# Designing a nanobody against a DNA repair methyltransferase

The target is methylated-DNA--protein-cysteine methyltransferase from Paucilactobacillus, and the binder is a nanobody. Every structure and binding outcome here is computed, not measured.

Target sequence: MLYETTYNSPMGPLSIICNQTALKGIWFKGQKYFQASINHNAISEHGNQYSSIVHHWLNRYFNQENPAISELKLAPEGTDFRQKVWQILQTVPYGETITYKQIGLSLAKQPMSSQAIGGAVGHNPISIIIPCHRVVGANGSLTGYAAGIDTKIALLQHEHANFDHLFNPLK

Starting nanobody: QVQLQESGGGLVQAGGSLRLSCAASGNISSISWMGWYRQAPGKEREFVAAIFILDLIFYADSVKGRFTISRDNAKNTVYLQMNSLKPEDTAVYYCASGTNGYWGQGTQVTVSS

The site joins the target's strand and loop at Y7–G12, the helix end at N59–Q64, and the helical face at D150–H158. Numbering is sequential along each chain, rather than following an antibody scheme. All mutations are in the nanobody and are made on the baseline, the best design so far.

## Design 1

Do W to F at position 33, F to L at 52 and L to S at 54 make a poorer binder?

Yes, far poorer in the prediction. In the baseline, W33 (CDR1) rests on target P10 and hydrogen-bonds to the backbone of target F62, a bond phenylalanine's ring cannot make. In CDR2, F52 covers target P10, M11 and A154, and L54 meets target Q157. All three side chains shrink, and no reliable pose emerges.

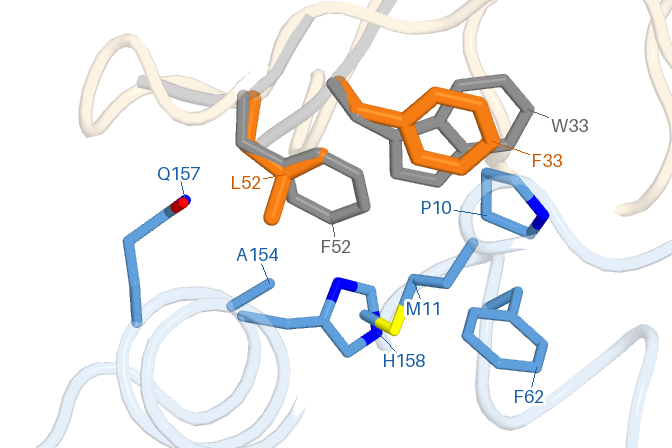
F to L at 52 and W to F at 33, overlaid on the earlier pose near target P10, M11 and F62, with old side chains gray, new ones orange and target residues blue. Dashes in these pictures mark polar contacts in a single prediction; the description keeps to bonds found in a majority of the models.

## Design 2

Do L to F at position 54, F to Y at 58 and T to S at 99 make a better binder?

No, a far poorer one is predicted. Baseline F58 (CDR2) lies against target M11, D150, T151 and A154, while T99 (CDR3) has no steady contact. The variant cannot be placed confidently, so the responsible mutation is unclear.

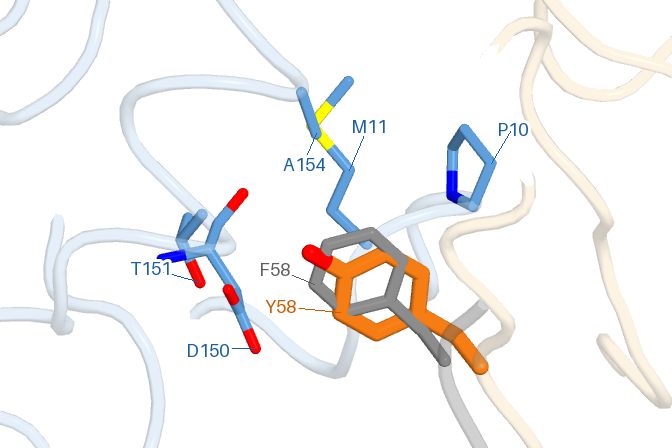
F to Y at 58, near target M11, T151 and A154.

## Design 3

Does I to P at position 53 enhance affinity?

Yes, predicted affinity rises. This CDR2 residue keeps its backbone hydrogen bond to target Q157 and now also packs against it. Proline's compact ring may add contact while steadying the loop. This becomes the baseline.

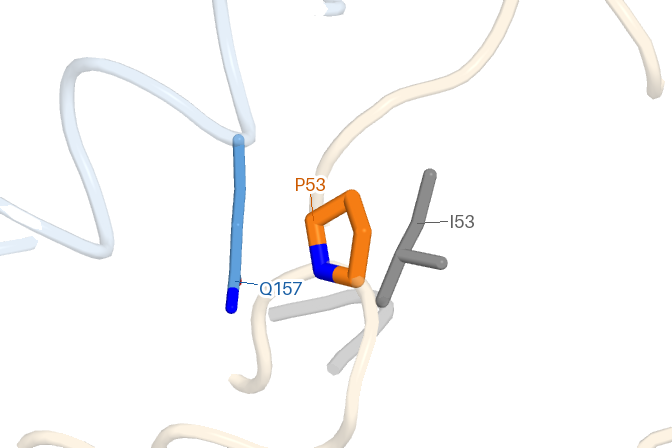
I to P at 53, beside target Q157.

## Design 4

Do I to L at position 31, L to I at 56 and G to Y at 101 raise, lower or preserve binding?

They raise modelled binding, and all three carry forward. Position 31 (CDR1) still has no steady contact. I56 (CDR2) keeps target D150 and I153 but loses A154. In CDR3, where glycine only grazed target N63, Y101 packs against target N59 and N63 and makes a backbone hydrogen bond to N63. The added ring is a plausible contributor, but it is not tested alone.

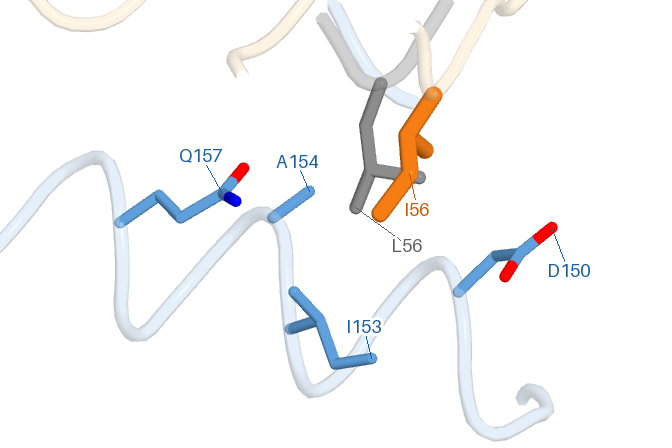
L to I at 56, near target D150, I153 and A154.

## Design 5

Would S to L at position 30, L to V at 54 and I to A at 56 help or hurt?

They are predicted to hurt badly, leaving no dependable pose. Baseline S30 (CDR1) only brushes target Q64 and H160, and L54 only brushes target Q157. Alanine may be too short to replace I56 against target D150 and I153.

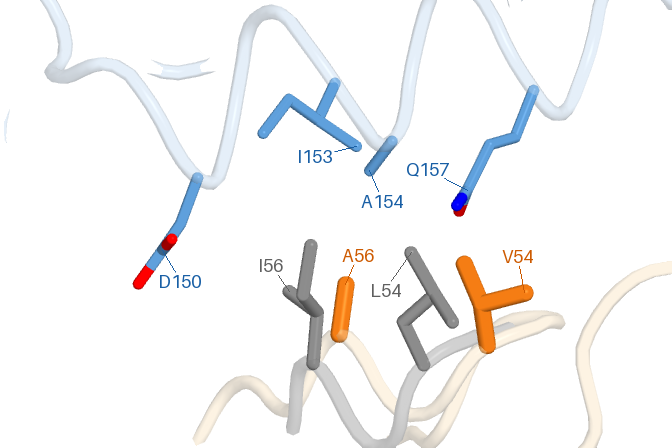
I to A at 56 and L to V at 54, near target I153 and Q157.

## Design 6

Is binding preserved with W to Y at position 33, F to L at 52 and G to R at 98?

No, computed binding falls sharply, with no trustworthy pose. Both baseline rings over target P10 change, and bulky arginine replaces a CDR3 glycine that skims target F62, N63 and Q64. Lost packing or crowding could be responsible.

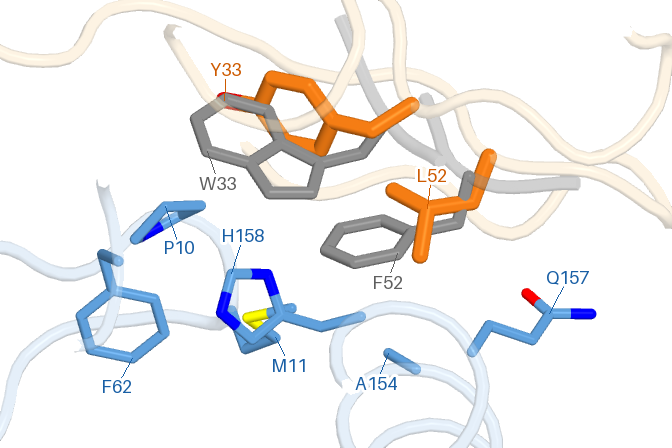
F to L at 52 and W to Y at 33, around target P10, M11 and F62.

## Design 7

Do S to I at position 30, F to M at 58 and G to L at 98 make a poorer binder?

Yes, the predicted binder is much poorer and its placement uncertain. Flexible methionine replaces the flat ring against target M11, T151 and A154, while two small residues near target Q64 grow. Their effects cannot be separated.

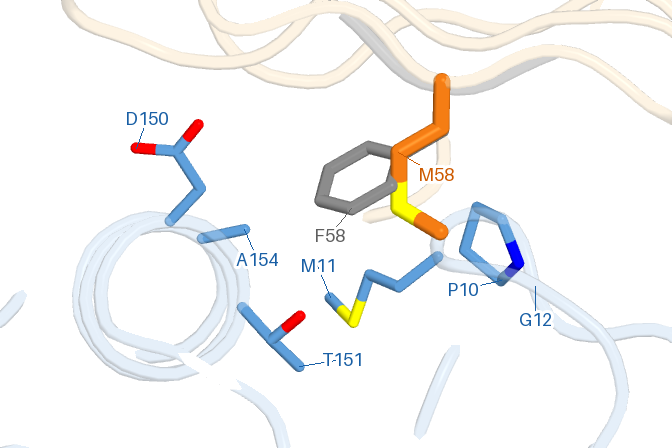
F to M at 58, overlaid on the earlier pose near target M11, T151 and A154.

## Design 8

Do F to Y at position 52, I to L at 56 and Y to S at 101 make a better binder?

No, it is modelled as far poorer, without a settled pose. Leucine at 56 already appeared in earlier baselines. Likelier suspects are the hydroxyl added near nonpolar target P10, M11 and A154, and the ring removed from against target N59 and N63.

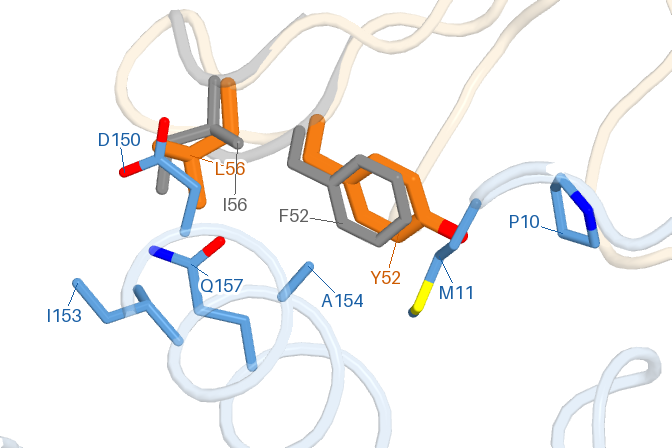
F to Y at 52 and I to L at 56, near target P10, M11 and I153.

## Design 9

Does G to A at position 98 enhance affinity?

No, predicted affinity diminishes. A98 packs against target Q64, which glycine only skimmed. Binder F58 also gains target D150, and binder Y101 hydrogen-bonds to the backbone of target N8. These gains do not explain the decline; CDR3 may need glycine's backbone freedom.

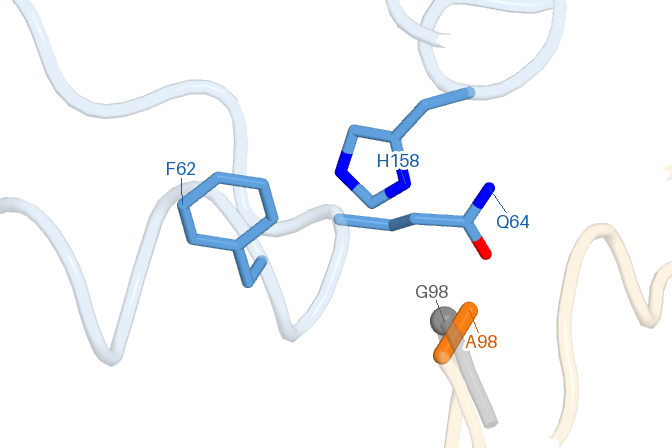
G to A at 98, near target F62, Q64 and H158.

## Design 10

Do S to N at position 30, F to Y at 52 and F to I at 58 raise, lower or preserve binding?

They greatly lower computed binding, and no clear pose forms. Both phenylalanines that share target M11 and A154 change, one gaining polarity and the other losing its ring. Either could disturb this nonpolar patch, and N30 may also contribute.

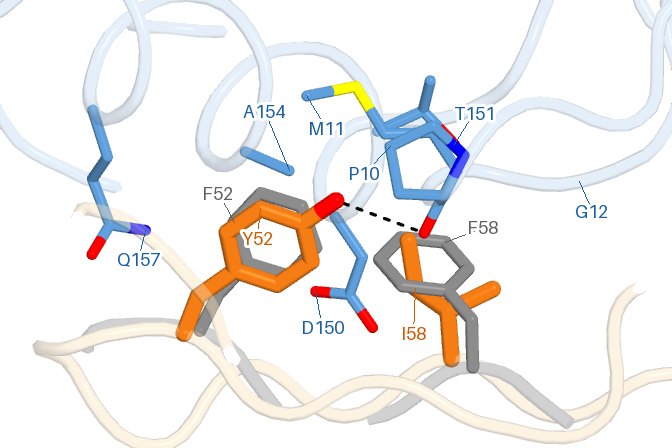
F to Y at 52 and F to I at 58, around target M11 and A154.

## Design 11

Would L to D at position 54, G to I at 98 and Y to K at 101 help or hurt?

The prediction is that they hurt greatly. D54 gains a hydrogen bond to target Q157, and I98 touches as lightly as glycine did. K101 merely grazes target N63, losing tyrosine's packing and backbone bond. That loss, or strain at 98, may outweigh the new bond.

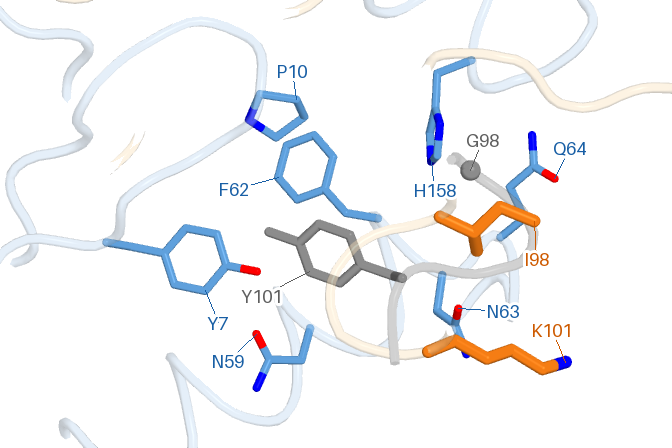
Y to K at 101 and G to I at 98, near target N59, F62 and N63.

## Design 12

Is binding preserved with P to H at position 53, L to V at 54 and F to Y at 58?

No, modelled binding is reduced. H53 keeps the packing on target Q157, and V54 joins it. Y58 retains target M11 and A154 and trades packing on T151 for a hydrogen bond. With further gains at binder S32 and I56, the contacts leave the decline unexplained.

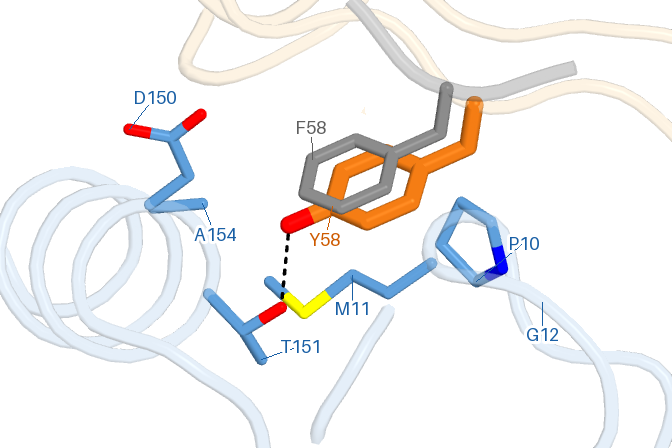
F to Y at 58, near target M11, T151 and A154.

## Design 13

Do F to L at position 52, I to P at 56 and Y to G at 101 make a poorer binder?

Yes, a far poorer one is predicted, in a shifted pose. L52 keeps target P10 but swaps M11 and A154 for H158, while P56 and G101 make no steady contact. Binder W33 gains target N8 and S9, but binder P53 and F58 lose target Q157 and A154, respectively. The hold on that helix appears to loosen.

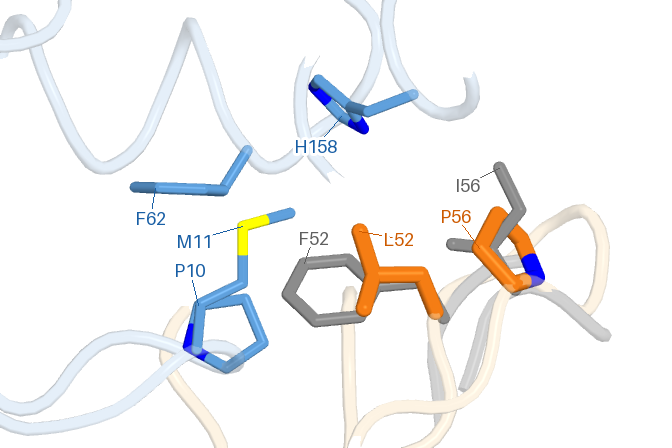
F to L at 52 and I to P at 56, with the old binder overlaid on the new pose near target P10, M11 and H158.

## Design 14

Does F to R at position 58 make a better binder?

No, the computed result is far poorer. R58 keeps target M11, reaches D150 and hydrogen-bonds to T151, but loses A154. A charged, flexible chain probably covers this largely nonpolar patch less well than a ring, even with an acidic neighbor.

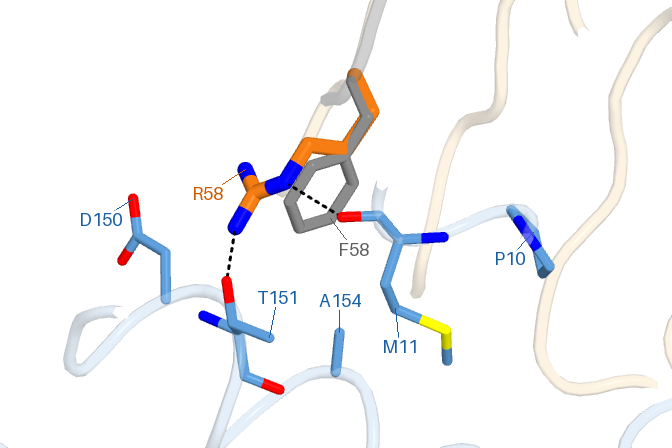
F to R at 58, near target M11, D150 and T151.

## Design 15

Do P to T at position 53, T to S at 99 and Y to S at 102 enhance affinity?

Yes, predicted affinity improves, making this the baseline. T53 keeps the packing on target Q157 and adds a hydrogen bond, a natural pairing of hydroxyl and amide. In CDR3, S99 only brushes target N63, and S102 gives up tyrosine's contacts with target N59 and N63. Binder S30 and S32 gain backbone bonds to target Q64, and binder F52 reaches target Q157. The credit cannot be assigned to one mutation.

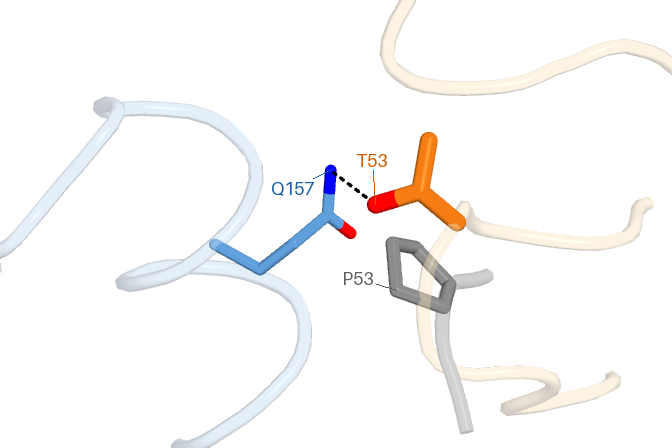
P to T at 53, beside target Q157.

## Design 16

Does F to D at position 58 raise, lower or preserve binding?

It sharply lowers predicted binding, leaving no credible pose. Aspartate is probably too short and polar to cover target M11, T151 and A154, and target D150 may repel it.

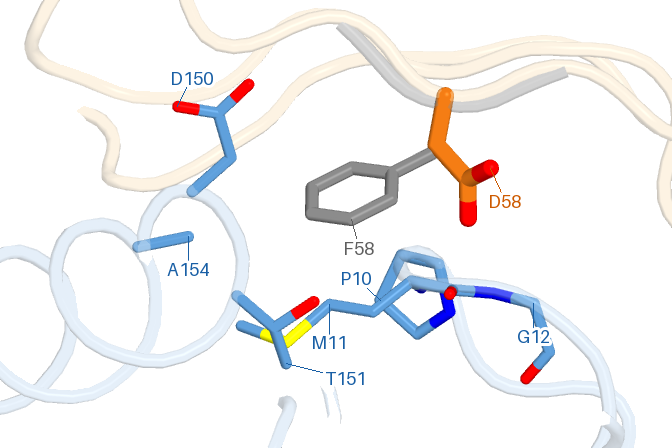
F to D at 58, overlaid on the earlier pose near target M11, D150 and A154.

## What the target wants

Design 15 is the best overall, with a confidently modelled interface and far better predicted binding than the start. It carries L31, T53, I56, S99, Y101 and S102.

Final sequence: QVQLQESGGGLVQAGGSLRLSCAASGNISSLSWMGWYRQAPGKEREFVAAIFTLDIIFYADSVKGRFTISRDNAKNTVYLQMNSLKPEDTAVYYCASGSNYSWGQGTQVTVSS

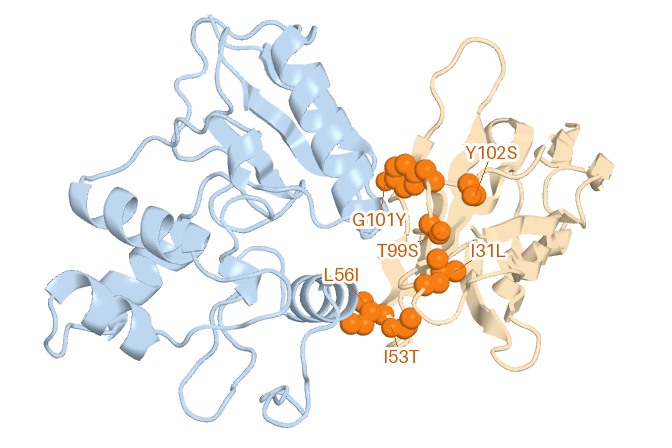
The final complex, with the target pale blue, the binder pale orange and side chains changed from the start as orange spheres.

The predictions favor an aromatic core: binder W33, F47 and F52 around target P10, and F52 and F58 over target M11 and A154. The evidence is clearest at 58, where either charge alone is strongly disfavored. Positions 33 and 52 change only alongside other mutations, and framework F47 is untested.

Around that core, they favor a branched nonpolar residue at 56 against target I153, a compact threonine or proline at 53 against target Q157, and tyrosine at 101 beside target F62 and N63. Binder S30, S32 and Y37 supply hydrogen bonds, the serines to target Q64 and the tyrosine to target N8.

The predictions argue against enlarging G98, shrinking the core rings, or trading nonpolar packing for charge. Extra contacts alone do not guarantee better predicted binding.